Client: Which surface does this nanobody cover on its target, a methylated-DNA--[protein]-cysteine S-methyltransferase from Candidatus Altarchaeota?

Target: MALESDLARYYNGRVVDFSGYELDLTYSTGFQKMVWRVVRKIPYGKTLTYREVAEALGMPKAARAVGNALNENPTPILIPCHRVVGSRDIGGFRGGSALKKRLLKLEGVL

Starting nanobody: QVQLVESGGGLVQAGGSLRLSCAASGSSSNYYYVGWYRQAPGKQRELVAAIFGNGRTNYADSVKGRFTLSRDNAKNTVYLQMNSLKPEDTAVYYCNVDSDRDYWGQGTQVTVSS

Modelled complex:
């Protein structure tokens, strides 16, 4: 499967663009979809803060809600929520902060 | 529904400049992402430059310092100023805009001769 091959390449430290994989977000709220679409645009090896994501959506006061939407991410990696960080720390992650740190190290951010 | 029209491509000698334009038409007024991508024959499409709705920009390492992305929201137009062009910049350049969904233009050819 092309997805499995691309995931293997990603975990081996290759730059992979997952934006071409369509996601079934039938049960997601409109706000969740907006957040995840912005996050899917963050390039490999780059980050935005929670506030920057909220600002990109035109909702500068919504950083906490952005964090909540990212915690509900149904497909990590394809929606790269690990690339969204706090201004002073890496912030939370659905799979735990250790995994987030490993993904950021893999991408050369840390 | 949004339609994107790229323009400004063409043939230019190495060291020259071009400015690409991506004009958006339709009812969507708040783009939270605009990206320029390029694809040379036989190669994968790659991100060249992007700007998020908050103004945060990202550039590919290969174009950093030579290319500048800007927006004119009043005209719903995004520009890519390409300076110090090299033959390896030769590609079809595509505009990508994200609002309620992902929109792609048809592409504009840039050819840089030595």
């Amino acid at each position: 499967m092309a997805l499995e091959s691309d995931l293997a390449r990603y975990y081996n430290g290759r730059v992979v663009d997952f934006s071409g994989y369509e996601l079934d977000l039938t049960y997601s709220t409109g706000f969740q979809k907006m957040v995840w679409r912005v996050v899917r645009k963050i390039p490999y090896g780059k980050t935005l803060t929670y506030r920057e994501v909220a600002e990109a959506l035109g909702m500068p006061k919504a950083a906490r809600a952005v964090g909540n939407a990212l915690n509900e991410n149904p497909t990590p990696i394809l929606i790269p929520c690990h690339r969204v960080v706090g201004s002073r720390d890496i912030g939370g992650f659905r799979g735990g902060s250790a995994l987030k740190k490993r993904l950021l190290k893999l991408e050369g951010v840390l | 529904q949004v339609q994107l029209v790229e323009s400004g491509g063409g043939l230019v000698q190495a060291g020259g400049s071009l400015r690409l334009s991506c004009a958006a038409s339709g009812s969507s007024s708040n783009y939270y992402y605009v990206g320029w991508y390029r694809q040379a024959p036989g190669k994968q499409r790659e991100l060249v430059a992007a700007i998020f709705g908050n103004g945060r920009t990202n550039y590919a390492d290969s174009v950093k310092g030579r290319f500048t992305l800007s927006r004119d929201n009043a005209k719903n137009t995004v520009y890519l100023q390409m300076n110090s062009l090299k033959p390896e910049d030769t590609a079809v350049y595509y505009c990508n805009v994200d609002s309620d969904r992902d929109y792609w233009g048809q592409g504009t050819q840039v050819t840089v001769s030595s």

Consultant: It covers two helical stretches, bearing the target's R37, V38, K41, E52, E55 and A56, and the loop between them, including I42, P43 and L48. Numbering is sequential along each chain, without an antibody scheme. All structures and outcomes here are computed predictions, unchecked by experiment. Each round is compared with the best design so far, the reference.

Client: What do the binder substitutions Y33N and D98N do to binding?

Consultant: Predicted binding becomes far weaker. In the reference, Y33 in CDR1 rests against target K41, and D98 in CDR3 forms salt bridges with target R37 and K41. The variant has no reliable pose. Losing both a ring and a charge around that lysine is a plausible cause.

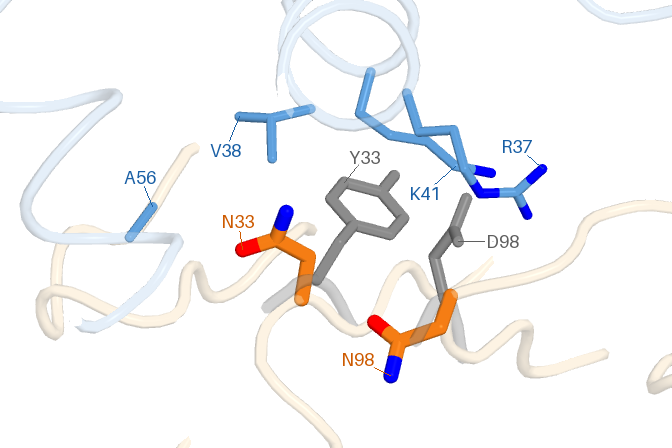
D98N and Y33N, overlaid on the reference pose near target R37 and K41, with old side chains gray, new ones orange and target residues blue. Throughout, dashed lines are the polar contacts of just the one model drawn; the discussion ignores those that don't recur across predictions.

Client: Do F52I, G53V and N54Y, in CDR2, leave affinity intact?

Consultant: No, predicted affinity drops sharply. The reference's F52 lies against target V38, K41, I42 and L48, G53 grazes target A56, and N54 meets target E55 and A56. The variant cannot be placed confidently, so the responsible change is unclear.

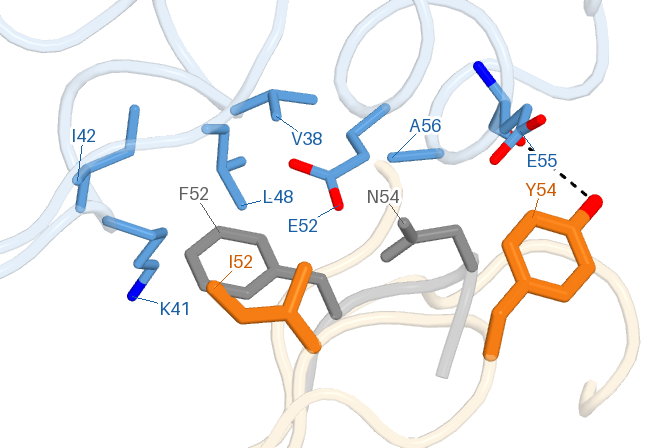
F52I and N54Y near target V38, K41, L48 and E55.

Client: Do Y33E and D102T favour or disfavour binding?

Consultant: They strongly disfavour it in the prediction, leaving no dependable pose. They remove the Y33 ring and CDR3's D102 salt bridge, both partners of target K41. A new acid at 33 apparently cannot compensate.

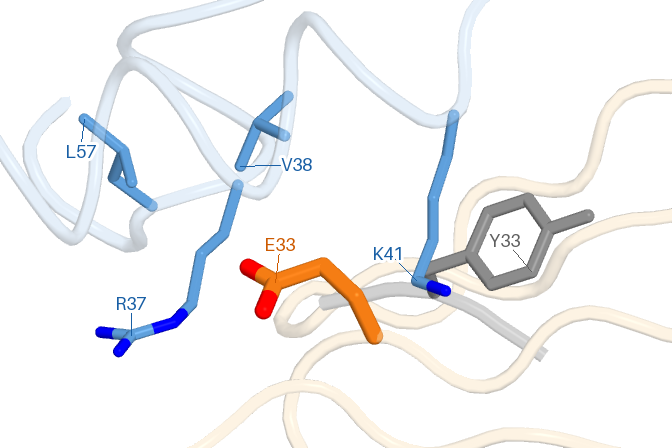
Y33E near target R37 and K41.

Client: I'm considering ordering Y33E with D98Y. Does it bind better or worse?

Consultant: Far worse, as modelled, with no trustworthy pose. Exchanging the places of ring and acid sacrifices the original packing on target K41 and D98's salt bridges, which suggests that placement matters as well as composition.

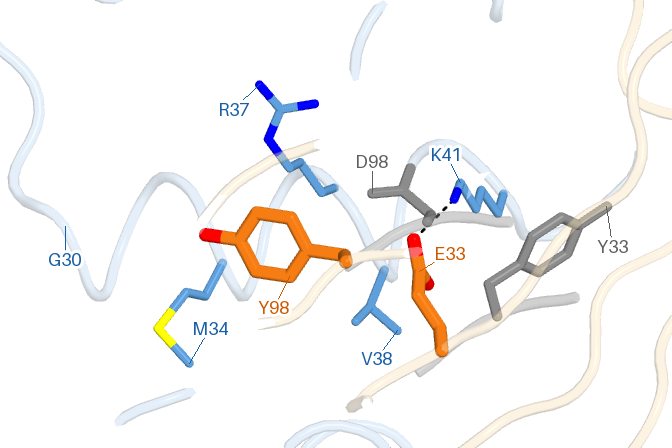
D98Y and Y33E near target M34, R37 and K41.

Client: Do Y33N and S99L make the binder less effective?

Consultant: Yes, much less, by prediction, and the pose is uncertain. S99 in CDR3 only brushes target R37, and both acids remain. Suspicion therefore falls on losing the Y33 ring, though leucine could also interfere.

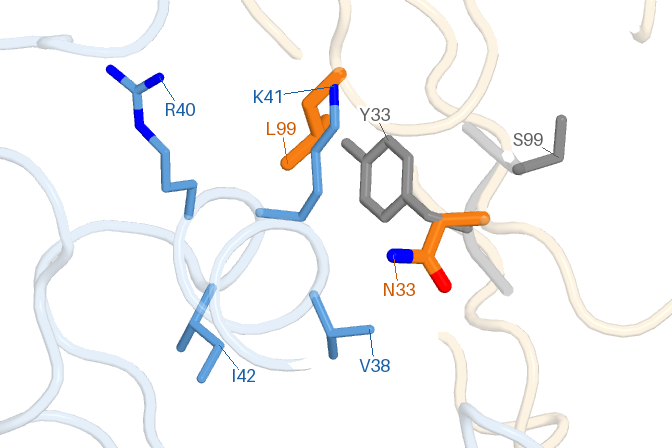
S99L and Y33N, overlaid on the reference pose near target R40 and K41.

Client: What consequence does S29G have?

Consultant: Essentially none for predicted binding. Neither serine nor glycine at this CDR1 position holds a steady target contact. The starting design remains the reference.

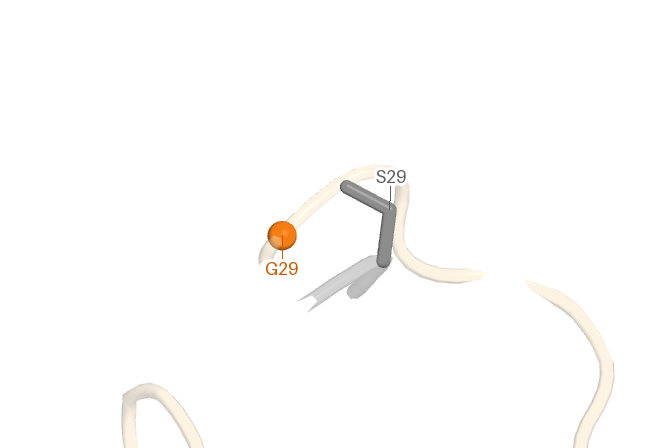
S29G, with no target residue close enough to draw.

Client: Does affinity survive Y32F, Y33F and N96L?

Consultant: Predicted affinity actually increases, making this the new reference. CDR1's ring at 32 shifts from target V38 and L57 to R37 and V38, while F33 still lies on target K41. In CDR3, L96 merely skims the lysine that N96 hydrogen-bonds to, and R101 loses its backbone hydrogen bond to target R37. Shedding polar groups may make burial cheaper, but no single substitution can be credited.

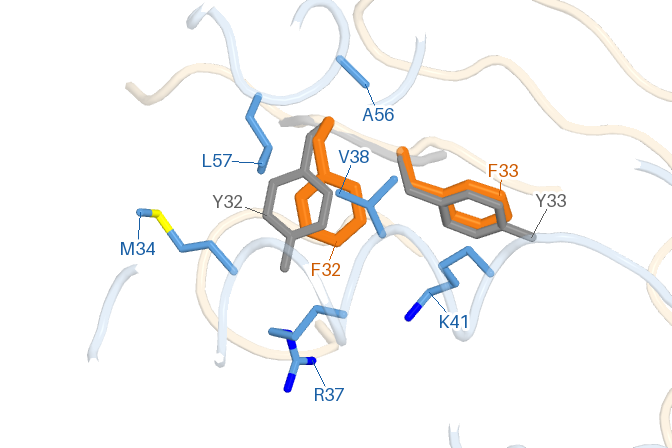
Y32F and Y33F near target R37, V38, K41 and L57.

Client: Does L96Y help or hinder?

Consultant: It greatly hinders predicted binding. Tyrosine replaces leucine's faint contact with packing and a hydrogen bond to target K41, but binder D102 loses its salt bridge there. The bulky ring may crowd the acid out, so extra contacts need not be a gain.

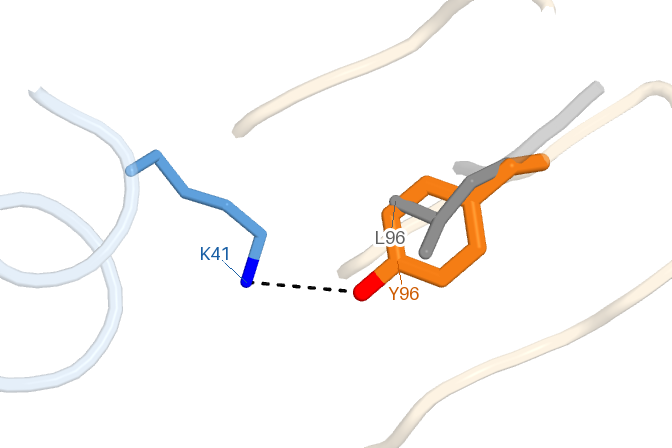
L96Y beside target K41.

Client: Would Y31I with F33Y be a better or worse order?

Consultant: Better, according to the model, and it becomes the reference. Neither residue at CDR1 position 31 steadily touches the target, and either ring at 33 packs against target K41. The contacts do not explain the gain.

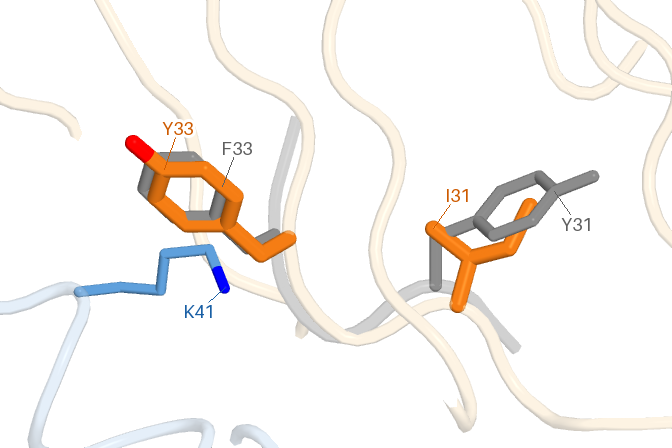
F33Y and Y31I, with target K41.

Client: Is the binder less effective with D98E and D102S?

Consultant: No, it is predicted to be about equally effective, so the reference stands. D102, which bridges target R37 and K41 in the reference, gives way to a serine that hardly reaches R37. However, E98 keeps both of D98's bridges, binder S99 gains a backbone hydrogen bond to target R37, and binder F32 and R56 add packing. These may offset the loss.

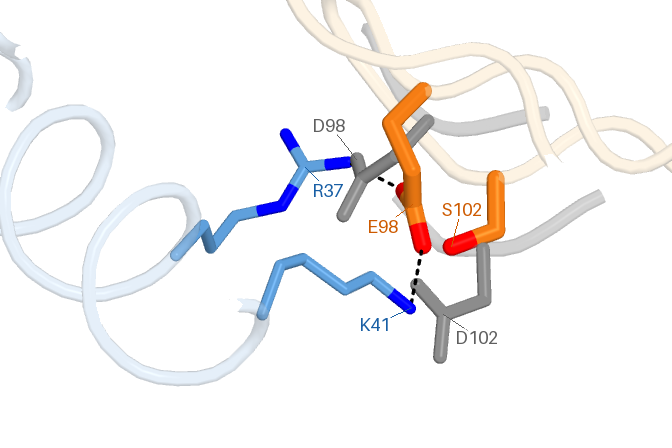
D98E and D102S near target R37 and K41.

Client: How do F52L, N58S and D102E affect binding?

Consultant: Modelled binding becomes much weaker. L52 touches target P43 and L48, abandoning phenylalanine's contacts with V38, K41 and I42. S58 in CDR2 still meets target P43, while E102 bridges only to K41. Despite new CDR1 contacts, losing the central ring may be costly, though it is not isolated here.

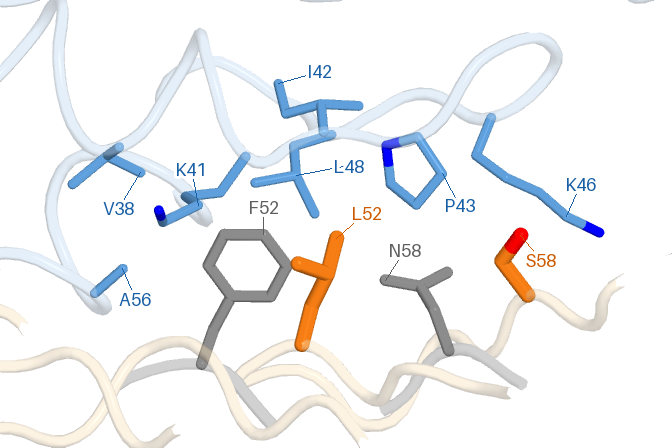
F52L and N58S near target V38, K41, P43 and L48.

Client: Is affinity preserved with N30S, F32Y and L96N?

Consultant: No, computed affinity falls steeply. S30 in CDR1 loses a faint contact with target L57, and Y32 trades target R37 for M34 and L57. N96 regains its hydrogen bond to target K41, but binder D98 loses its bridge to K41, and D102 its bridge to R37. A polar residue at 96 may compete with the acids, although the starting design accommodates both.

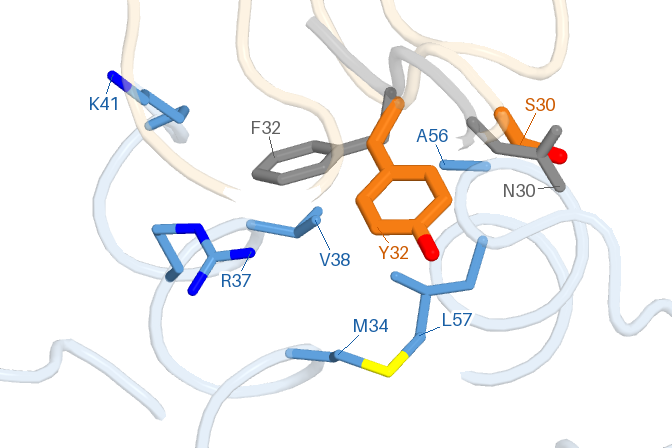
F32Y and N30S near target M34, V38 and L57.

Client: Are F52I and R56K favourable or unfavourable?

Consultant: Unfavourable for predicted binding. I52 loses target V38. In CDR2, R56 hydrogen-bonds to the target's T47 backbone, lies on L48 and pairs with E52, whereas lysine holds no steady contact. Charge alone seems unable to replace arginine's flat, multi-donor tip, though either substitution could cause the drop.

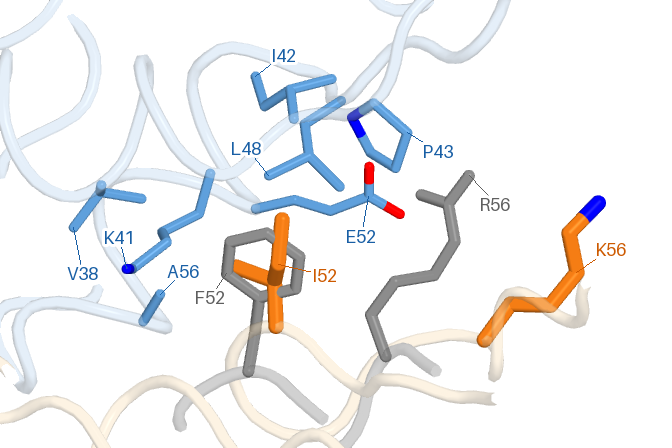
F52I and R56K near target V38, L48 and E52.

Client: If I order D102A, should I expect better or worse binding?

Consultant: Worse, on the prediction. Alanine gives up salt bridges to target R37 and K41 and scarcely touches R37. Binder F32 gains contact with K41, apparently too little compensation. This single substitution supports an acid here, at least alongside D98.

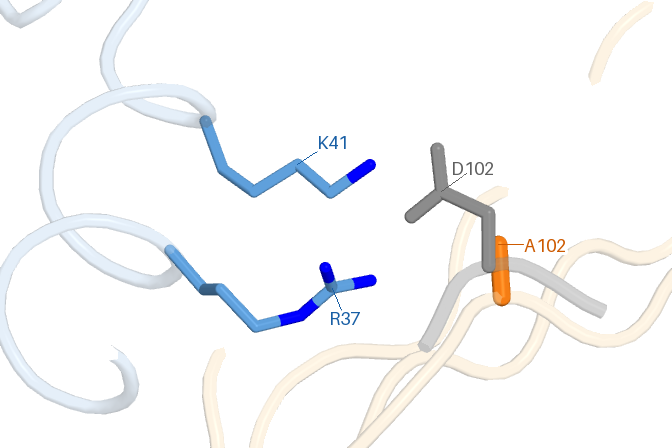
D102A near target R37 and K41.

Client: Do F32Q and N54L reduce effectiveness?

Consultant: No, expected binding is about the same, and the reference stays. Q32 keeps target V38 and exchanges R37 for L57, while L54 loses asparagine's contact with E55. Binder N30 and S99 gain hydrogen bonds involving backbone, perhaps balancing losses that include D102's bridge to target R37.

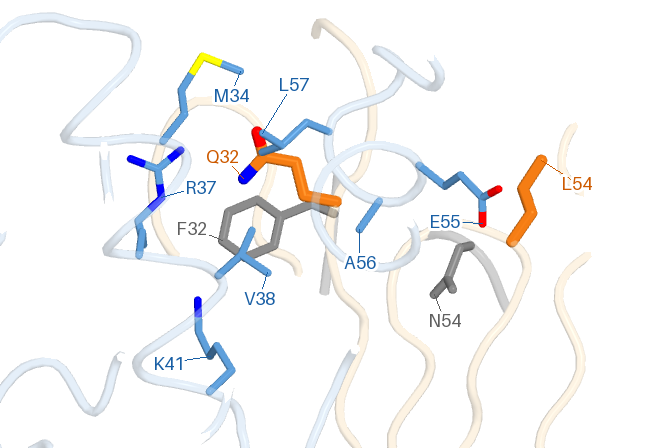
F32Q and N54L near target V38, E55 and L57.

Client: What follows from N54T and R101K?

Consultant: Binding is predicted to weaken. T54 keeps target E55 and adds A56, and either residue at 101 just grazes target R37. Binder F52 loses target V38, which may matter, but the substituted residues' own contacts offer no explanation.

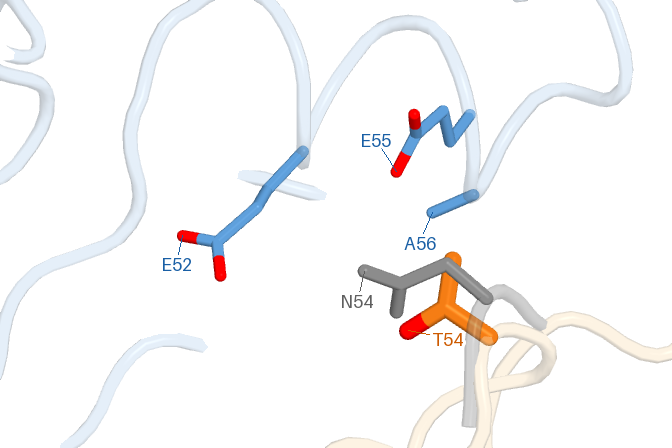
N54T near target E52, E55 and A56.

Client: Does N58F leave affinity intact?

Consultant: Predicted affinity rises, and this becomes the reference. Asparagine meets only target P43, while phenylalanine spreads across P43, K46 and L48. Binder R56 also gains packing on target E52. The ring probably suits the nonpolar surface formed by proline, leucine and the lysine's hydrocarbon stem.

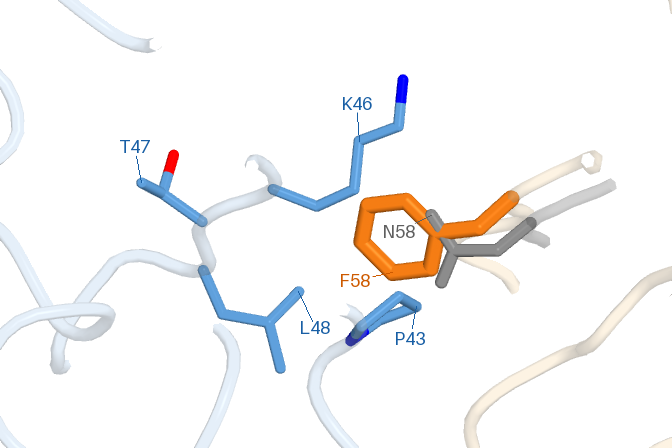
N58F near target P43, K46 and L48.

Client: Which design is best overall, and what does this target want?

Consultant: That last reference, carrying Y31I, Y32F, N58F and N96L. It has a confidently modelled interface and far better predicted binding than the start.

Final nanobody: QVQLVESGGGLVQAGGSLRLSCAASGSSSNIFYVGWYRQAPGKQRELVAAIFGNGRTFYADSVKGRFTLSRDNAKNTVYLQMNSLKPEDTAVYYCLVDSDRDYWGQGTQVTVSS

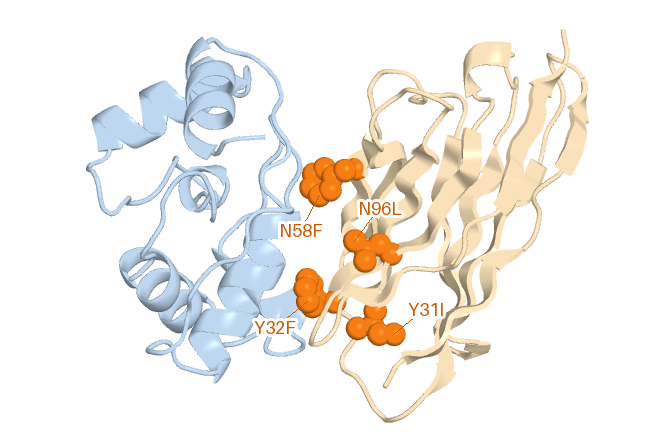
The final complex, with target pale blue, binder pale orange and side chains differing from the start as orange spheres.

The predictions favour surrounding target K41 with rings and acids: an aromatic at binder position 33, phenylalanine at 52, and acids at 98 and 102 that also reach target R37. The acid at 102 appears dispensable in the variant carrying D98E. Along the target's loop, they favour phenylalanine at binder 58 over P43, K46 and L48, and arginine at 56 for the T47 backbone and E52.

Binder F32 and L96 belong to the best combination, though 32 seems to tolerate glutamine alongside N54L. The evidence for 33, 52, 56 and 98 likewise comes only from combined substitutions. The predictions argue against small polar residues at 33, aliphatic replacements at 52, tyrosine at 96, and removing the acids without compensation.